Designing a minibinder for a Flavobacteriales oxidoreductase domain

The target is an oxidoreductase N-terminal domain-containing protein from Flavobacteriales.

Target sequence: MEINNKTVRLVQLPKAYPSREMWMMSEENFDLQLKENEFIVKNEFIFLDDRTLEHLNKESSKILNKVMFAITFGRVLESKNVNYVKNDVVIGNGGVQDYCITNEKIFNKVDNNSYLLDEDECHEGIHNFHNILMKLYDDKKKGKLVLKI

Starting binder, a helical chain of 67 residues: MTDEELAEAIANNPELQKRFRELVKDAFEVKDSYTKEDILDALDFFKRSGLSGFRDELLEAVEKVVQ

Structure prediction before any mutation:
Amino acid sequence: MEINNKTVRLVQLPKAYPSREMWMMSEENFDLQLKENEFIVKNEFIFLDDRTLEHLNKESSKILNKVMFAITFGRVLESKNVNYVKNDVVIGNGGVQDYCITNEKIFNKVDNNSYLLDEDECHEGIHNFHNILMKLYDDKKKGKLVLKI
Amino acid sequence: MTDEELAEAIANNPELQKRFRELVKDAFEVKDSYTKEDILDALDFFKRSGLSGFRDELLEAVEKVVQ
């Protein structure tokens, strides 16, 4: 199966205030290769919260050229894990990307209940990452800041 | 340093084993001892998943121990 994955990677060390040049948005095609007990999640919501900032601020040199950290909500697309089947709803460390190859220690199954509250601020598309991150830095949000994929 | 060399160094050093365990405990089974194959599998997984600076942290740890 061929996957087209959009990602946001850190490509410059952060200054005191973030800039658009810190991020690279890329789009890659690859053939899906799952190993035993792995599954792939199609992310639907990417949550940008204080953990994203903490990860960025902790030691950016260790995450340079890596997908940005984020907790994500999504559905299993394919699985080699007996406990996960296609369309299972899951939450975990999926990163700022469309798809994540993962396992059951990273993603947990959740009920089909909504994970968004009324006050959560939802923006469509991974391309909005910088704008949303700036709201987190400026402390101008009331609920979670969410990228809808 | 190649992934093979990195995995070999970690497999043969108790302090590096401890560091490795801390880095993988949220993604893999916690063990008292990791084989070279366990370490190579983890390196491959984190590469394919796109998550974290896993390899860079291990390389830094290996360099401190060797030097």

The target's site spans strands, loops and a helix. It offers charged side chains such as Lys35, Glu38, Glu59, Lys62 and Lys66, polar ones such as Gln97 and Asn103, and nonpolar ones such as Val67 and Ile106. All structures and outcomes here are predicted, and none is measured. Each trial edits the binder that is best so far, called the current lead.

1. What does G50N do in the loop after the binder's third helix? It is predicted to strengthen binding. Gly50 makes a backbone hydrogen bond with the target's Val67. Asn50 gives that up, but rests against Val67 and hydrogen-bonds to the target's Arg9 and Gln97. An amide can both donate and accept hydrogen bonds, which probably suits these polar neighbours. This design becomes the current lead.

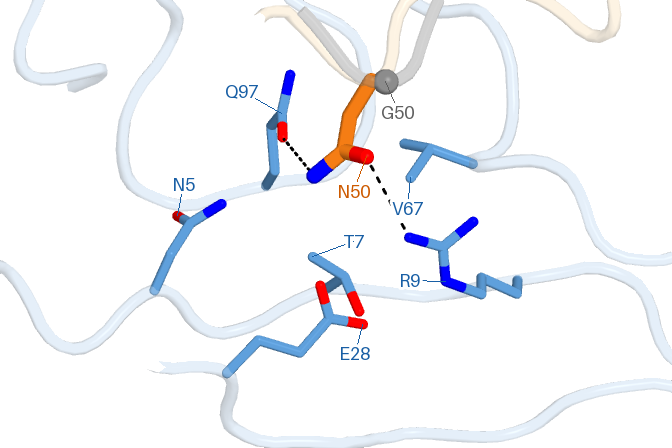
G50N near the target's Arg9, Val67 and Gln97, with the old side chain gray, the new one orange and target residues blue. In every panel, a dashed line is a polar contact in that particular model; the discussion ignores those that don't recur across predictions.

2. How does the binder fare with R19L/F28K/F45S? It comes out far behind in the prediction, with no reliable placement on the target. Arg19, in the second helix, sits near the target's like-charged Lys62, and Phe28, in a loop, only grazes its Lys105. Phe45, in the third helix, lies against the target's Glu38, Thr102 and Ile106. Shrinking that ring to a small polar serine is a plausible cause, though the edits are not tested separately.

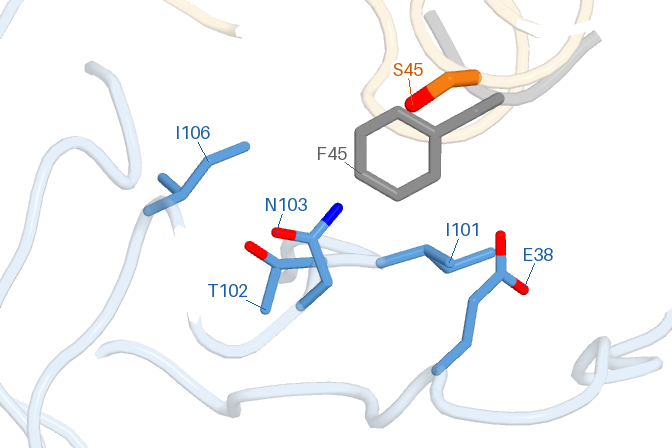
F45S with the target's Glu38, Thr102 and Ile106.

3. Can the third helix take R48Y? The edit is predicted to be very harmful, and the binder's position becomes uncertain. Arg48 forms a salt bridge with the target's Glu38 and leans on its Lys35, despite their shared charge. Tyrosine has neither the positive charge nor the flexible reach of arginine, so losing the salt bridge is a likely explanation.

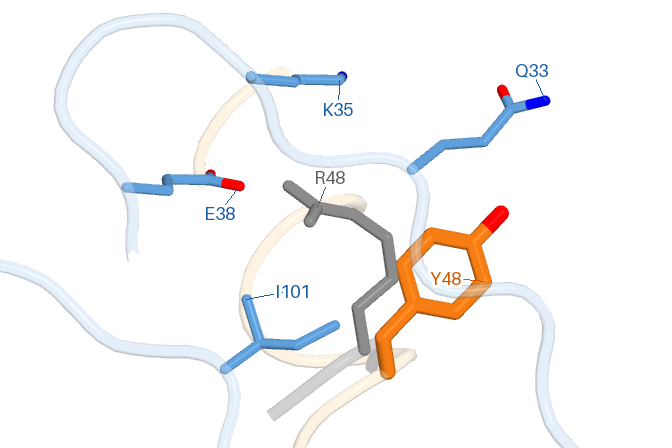
R48Y laid onto the earlier design's pose, near the target's Gln33, Lys35 and Glu38.

4. What about D38E, in the same helix? It is predicted to be harmless, with no real gain. Neither the binder's Asp38 nor its replacement keeps a lasting contact with the target, and the charge is unchanged. The current lead keeps aspartate.

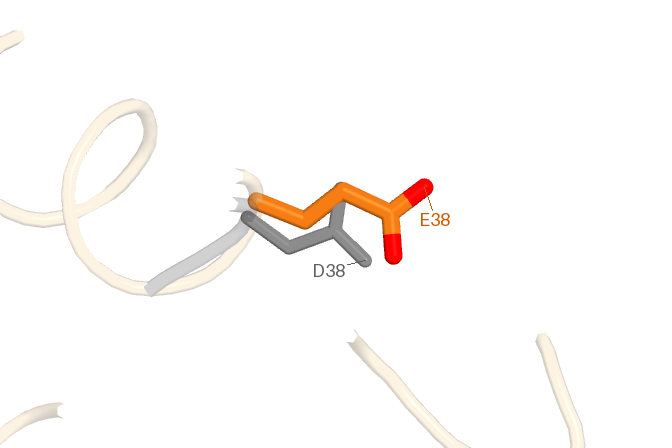
D38E, with no target residue close enough to draw.

5. What follows from A27W, in the loop after the second helix? Binding is predicted to weaken sharply, and no dependable pose emerges. The binder's Ala27 nestles against the target's Ile106 while its backbone hydrogen-bonds to the target's Asn103. Tryptophan probably needs more room than this close approach allows.

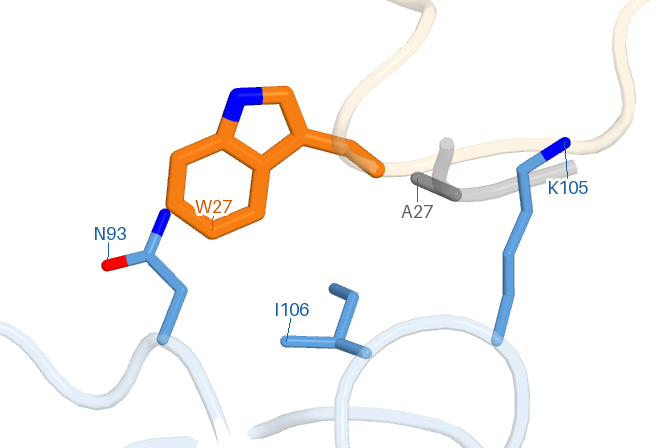
A27W with the target's Asn93, Lys105 and Ile106.

6. Where does L43F/S52G/D56E leave the design? It comes out ahead in the prediction. Position 43, in the third helix, has no lasting target contact with either residue, and loop position 52 just brushes the target's Lys66 before and after. In the fourth helix, Glu56 keeps the salt bridge that Asp56 makes with Lys66 and also lies against the target's Lys62. Its extra reach may help, but the credit cannot be divided. All three edits enter the current lead.

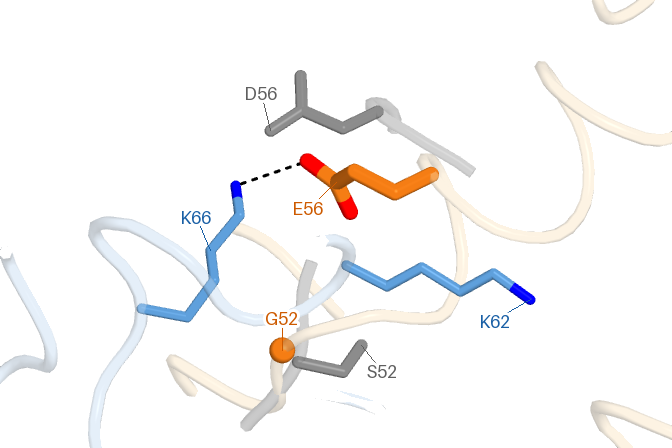
D56E and S52G with the target's Lys62 and Lys66.

7. What is the effect of F28N/R48H/E56D? The combination is predicted to be very harmful and leaves the pose unresolved. Phe28 only skims the target's Asn103 and Lys105, and Asp56 restores a residue that earlier leads tolerate. Suspicion therefore falls on His48. Short and mostly uncharged, it is unlikely to reproduce Arg48's salt bridge with the target's Glu38 or its hydrogen bond to the backbone of the target's Gln33. This agrees with trial 3 without isolating the cause.

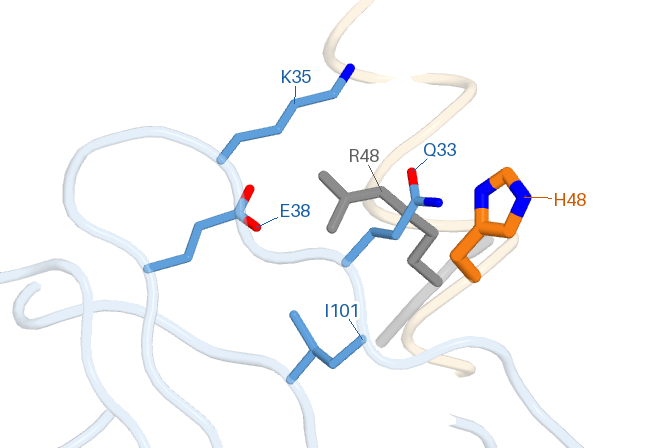
R48H laid onto the earlier design's pose, near the target's Gln33, Lys35 and Glu38.

8. How does A27I/F45W/E57A turn out? It falls far behind in the prediction, without a trustworthy pose. The binder's Ala27 and Phe45 both touch the target's Ile106, so enlarging them together may crowd that patch. Alanine at 57, in the fourth helix, also cannot keep Glu57's salt bridge with the target's Lys62. Any of these changes could contribute.

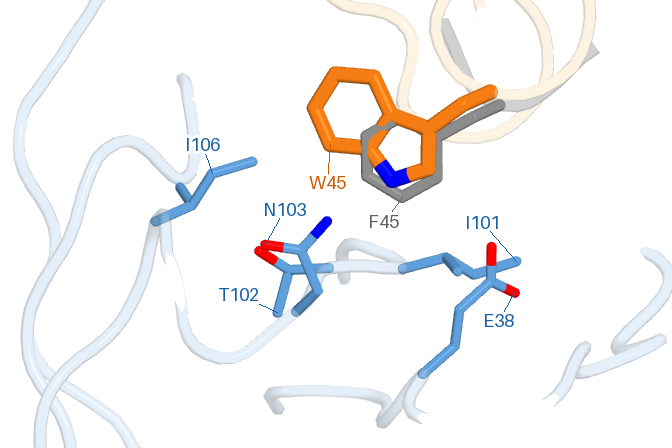
F45W with the target's Glu38, Thr102 and Ile106.

9. Does reversing a charge in the second helix with K25E matter? Predicted binding stays about level. The binder's Lys25 and Glu25 each make only glancing contact with the target's Lys105, apparently too little for the opposite charges to pay off. The edit is not kept.

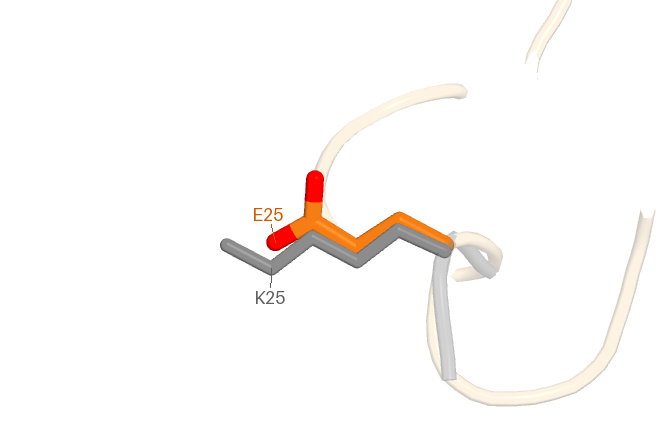
K25E, with no target residue near enough to appear.

10. What comes of S49T/G52L/E56N? These edits are predicted to weaken binding greatly. Thr49, in the third helix, keeps serine's backbone hydrogen bond to the target's Gln97 and adds contact with its Ile101, while Leu52 grazes its Lys62 and Lys66. The neighbouring Asn50 and Leu51 gain contacts too. However, neutral Asn56 loses Glu56's hold on those lysines, and the binder's Glu60 loses a salt bridge with Lys62. The lost charge pairs may outweigh the new contacts, or replacing flexible Gly52 may strain the loop.

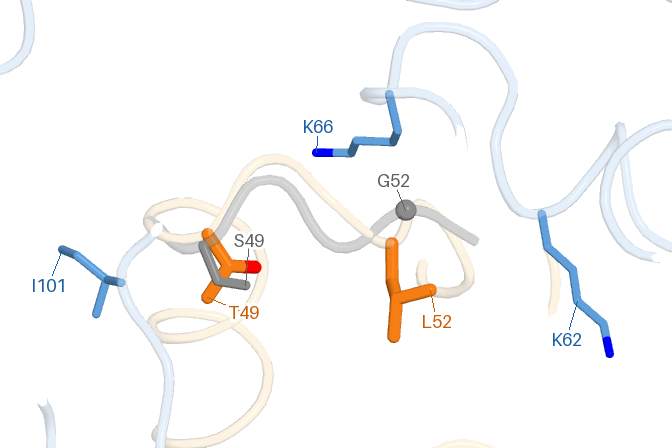
S49T and G52L with the target's Lys62, Lys66 and Ile101.

11. And E4K, in the first helix? The prediction is essentially unchanged. Neither Glu4 nor Lys4 engages the target steadily, which probably explains why the charge matters so little. The current lead stays as it is.

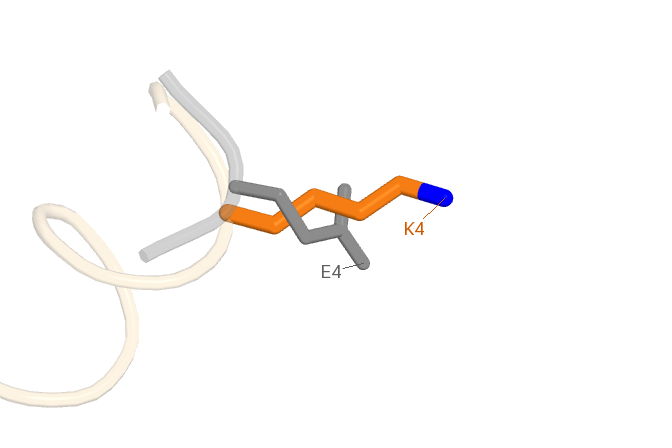
E4K, with no target residue within drawing range.

12. How does the design respond to A27M/F28Y/D44W? It comes out far behind in the prediction. Met27 retains alanine's contacts with the target's Asn103 and Ile106, and Tyr28 remains marginal. In the third helix, Asp44's salt bridge with the target's Lys35 gives way to a faint touch from tryptophan. The binder's Arg48 also stops resting on Lys35, though its Ser49 gains a hydrogen bond to the backbone of the target's Ile101. Losing the acid beside Lys35 is a reasonable suspect, but methionine's bulk may also count.

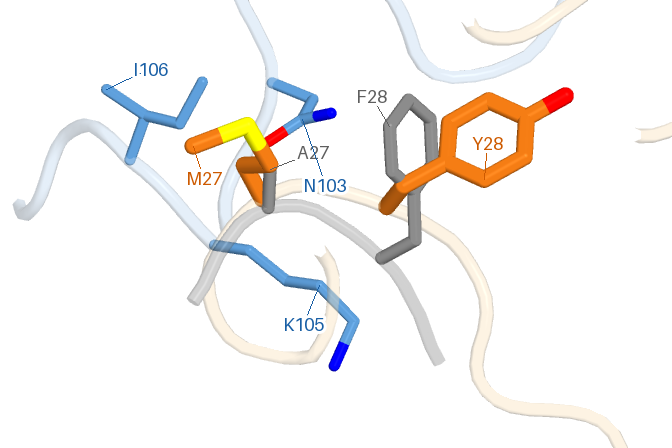
A27M and F28Y with the target's Asn103, Lys105 and Ile106.

13. What happens with F28L/E57K/E60D? Together they are predicted to be helpful. Leu28, like phenylalanine, just skims the target's Asn103 and Lys105. In the fourth helix, Lys57 and Asp60 lie against the target's Lys62 without the salt bridges that the glutamates make. Replacing Glu57 also removes a negative charge close to the target's Glu59. That relief may offset the lost bridges, although the contacts do not fully explain the gain. All three edits are carried into the current lead.

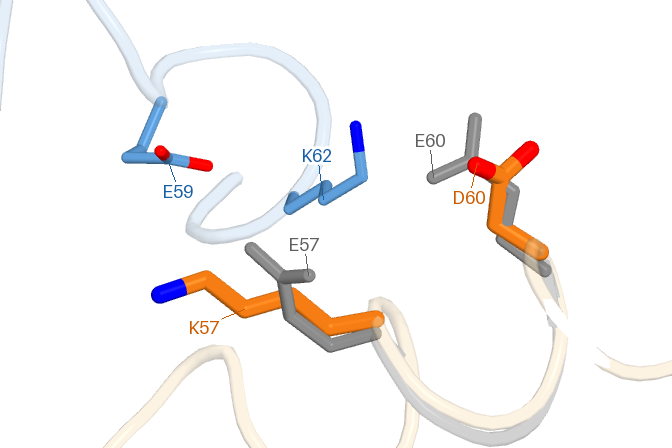
E57K and E60D with the target's Glu59 and Lys62.

14. Does D26Q, in the loop after the second helix, make a difference? It is predicted to be harmless but no improvement. The binder's Asp26 and Gln26 both sit at the fringe of the target's Lys105 and Ile106, so the negative charge seems dispensable. Aspartate stays.

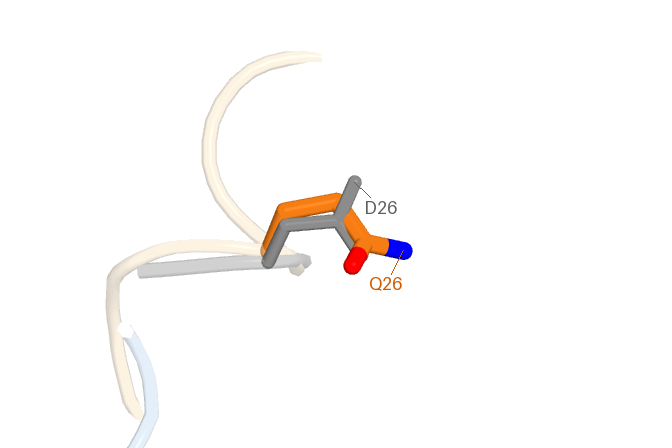
D26Q, with no target residue close enough to show.

15. What does K25E/A27L/N50Y bring? Predicted binding weakens severely, and the binder has no convincing placement. K25E alone makes little difference in trial 9, which points toward the other edits. Leucine may crowd the spot where Ala27 meets the target's Ile106. Tyrosine may be too large to copy Asn50's fit against the target's Val67 and its hydrogen bond to Gln97.

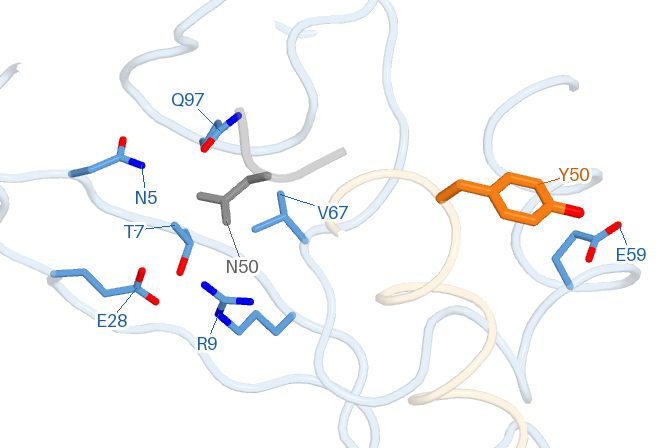
N50Y laid onto the earlier design's pose, near the target's Arg9, Val67 and Gln97.

16. How does the binder take A27P/K57P/D60P? The set is predicted to be very harmful. Pro27 preserves the contacts with the target's Asn103 and Ile106, and Pro57 still touches its Lys62, but Pro60 loses contact. The binder's Gly53 gains a backbone hydrogen bond with Lys62, while its Glu56 lets go of both Lys62 and Lys66. Proline cannot donate a backbone hydrogen bond, so the substitutions at 57 and 60 may distort the fourth helix and displace Glu56.

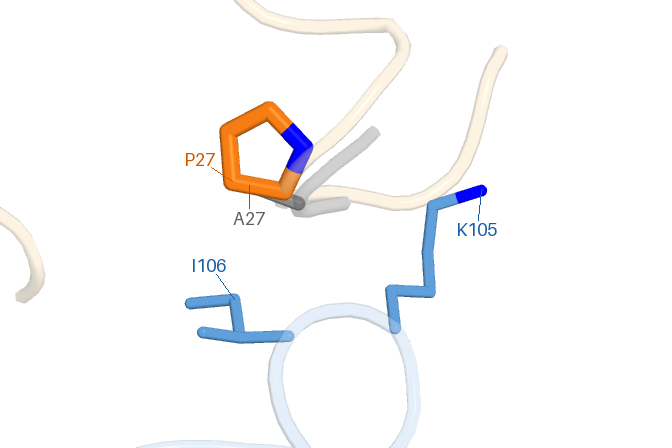
A27P with the target's Lys105 and Ile106.

The best design is the lead from trial 13, which carries F28L/L43F/G50N/S52G/D56E/E57K/E60D. It comes out far ahead of the start in the prediction, with a confidently modelled interface.

Final binder: MTDEELAEAIANNPELQKRFRELVKDALEVKDSYTKEDILDAFDFFKRSNLGGFREKLLDAVEKVVQ

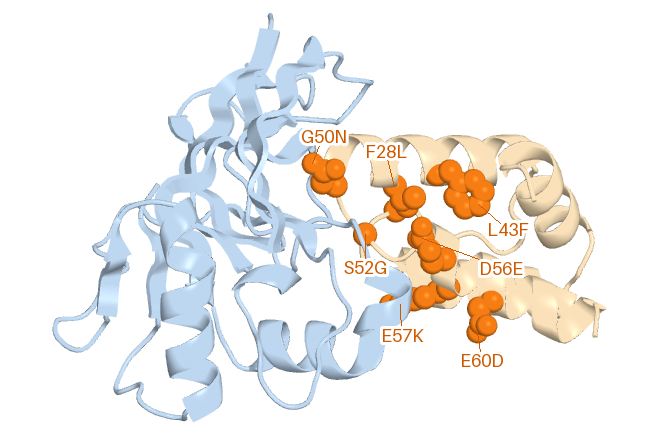
The whole final complex, with the target pale blue, the binder pale orange and the side chains that differ from the start as orange spheres.

What does this target want from a binder? Around the target's Lys35 and Glu38, the predictions favor complementary charges from the third helix: an acid at binder position 44 and arginine at 48. Beside the target's Ile106, they favor phenylalanine at 45 and a small alanine at 27, whose backbone bonds to Asn103. Every design that changes one of these positions falls far behind, though only A27W and R48Y are tested alone.

Near the target's Val67 and Gln97, the predictions favor asparagine at 50, the only gain traced to a single edit, next to the backbone hydrogen bond from Ser49. The fourth helix does best with glutamate at 56 reaching the target's Lys66, and with Lys57 and Asp60 against its Lys62, although these preferences come from grouped edits.

The predictions argue against bulk at 27, an uncharged ring at 48 and, less certainly, neutral residues at 44 or 56 and prolines in the fourth helix. The edits tried alone at binder positions 4, 25, 26 and 38, which touch the target little or not at all, leave predicted binding much as it is.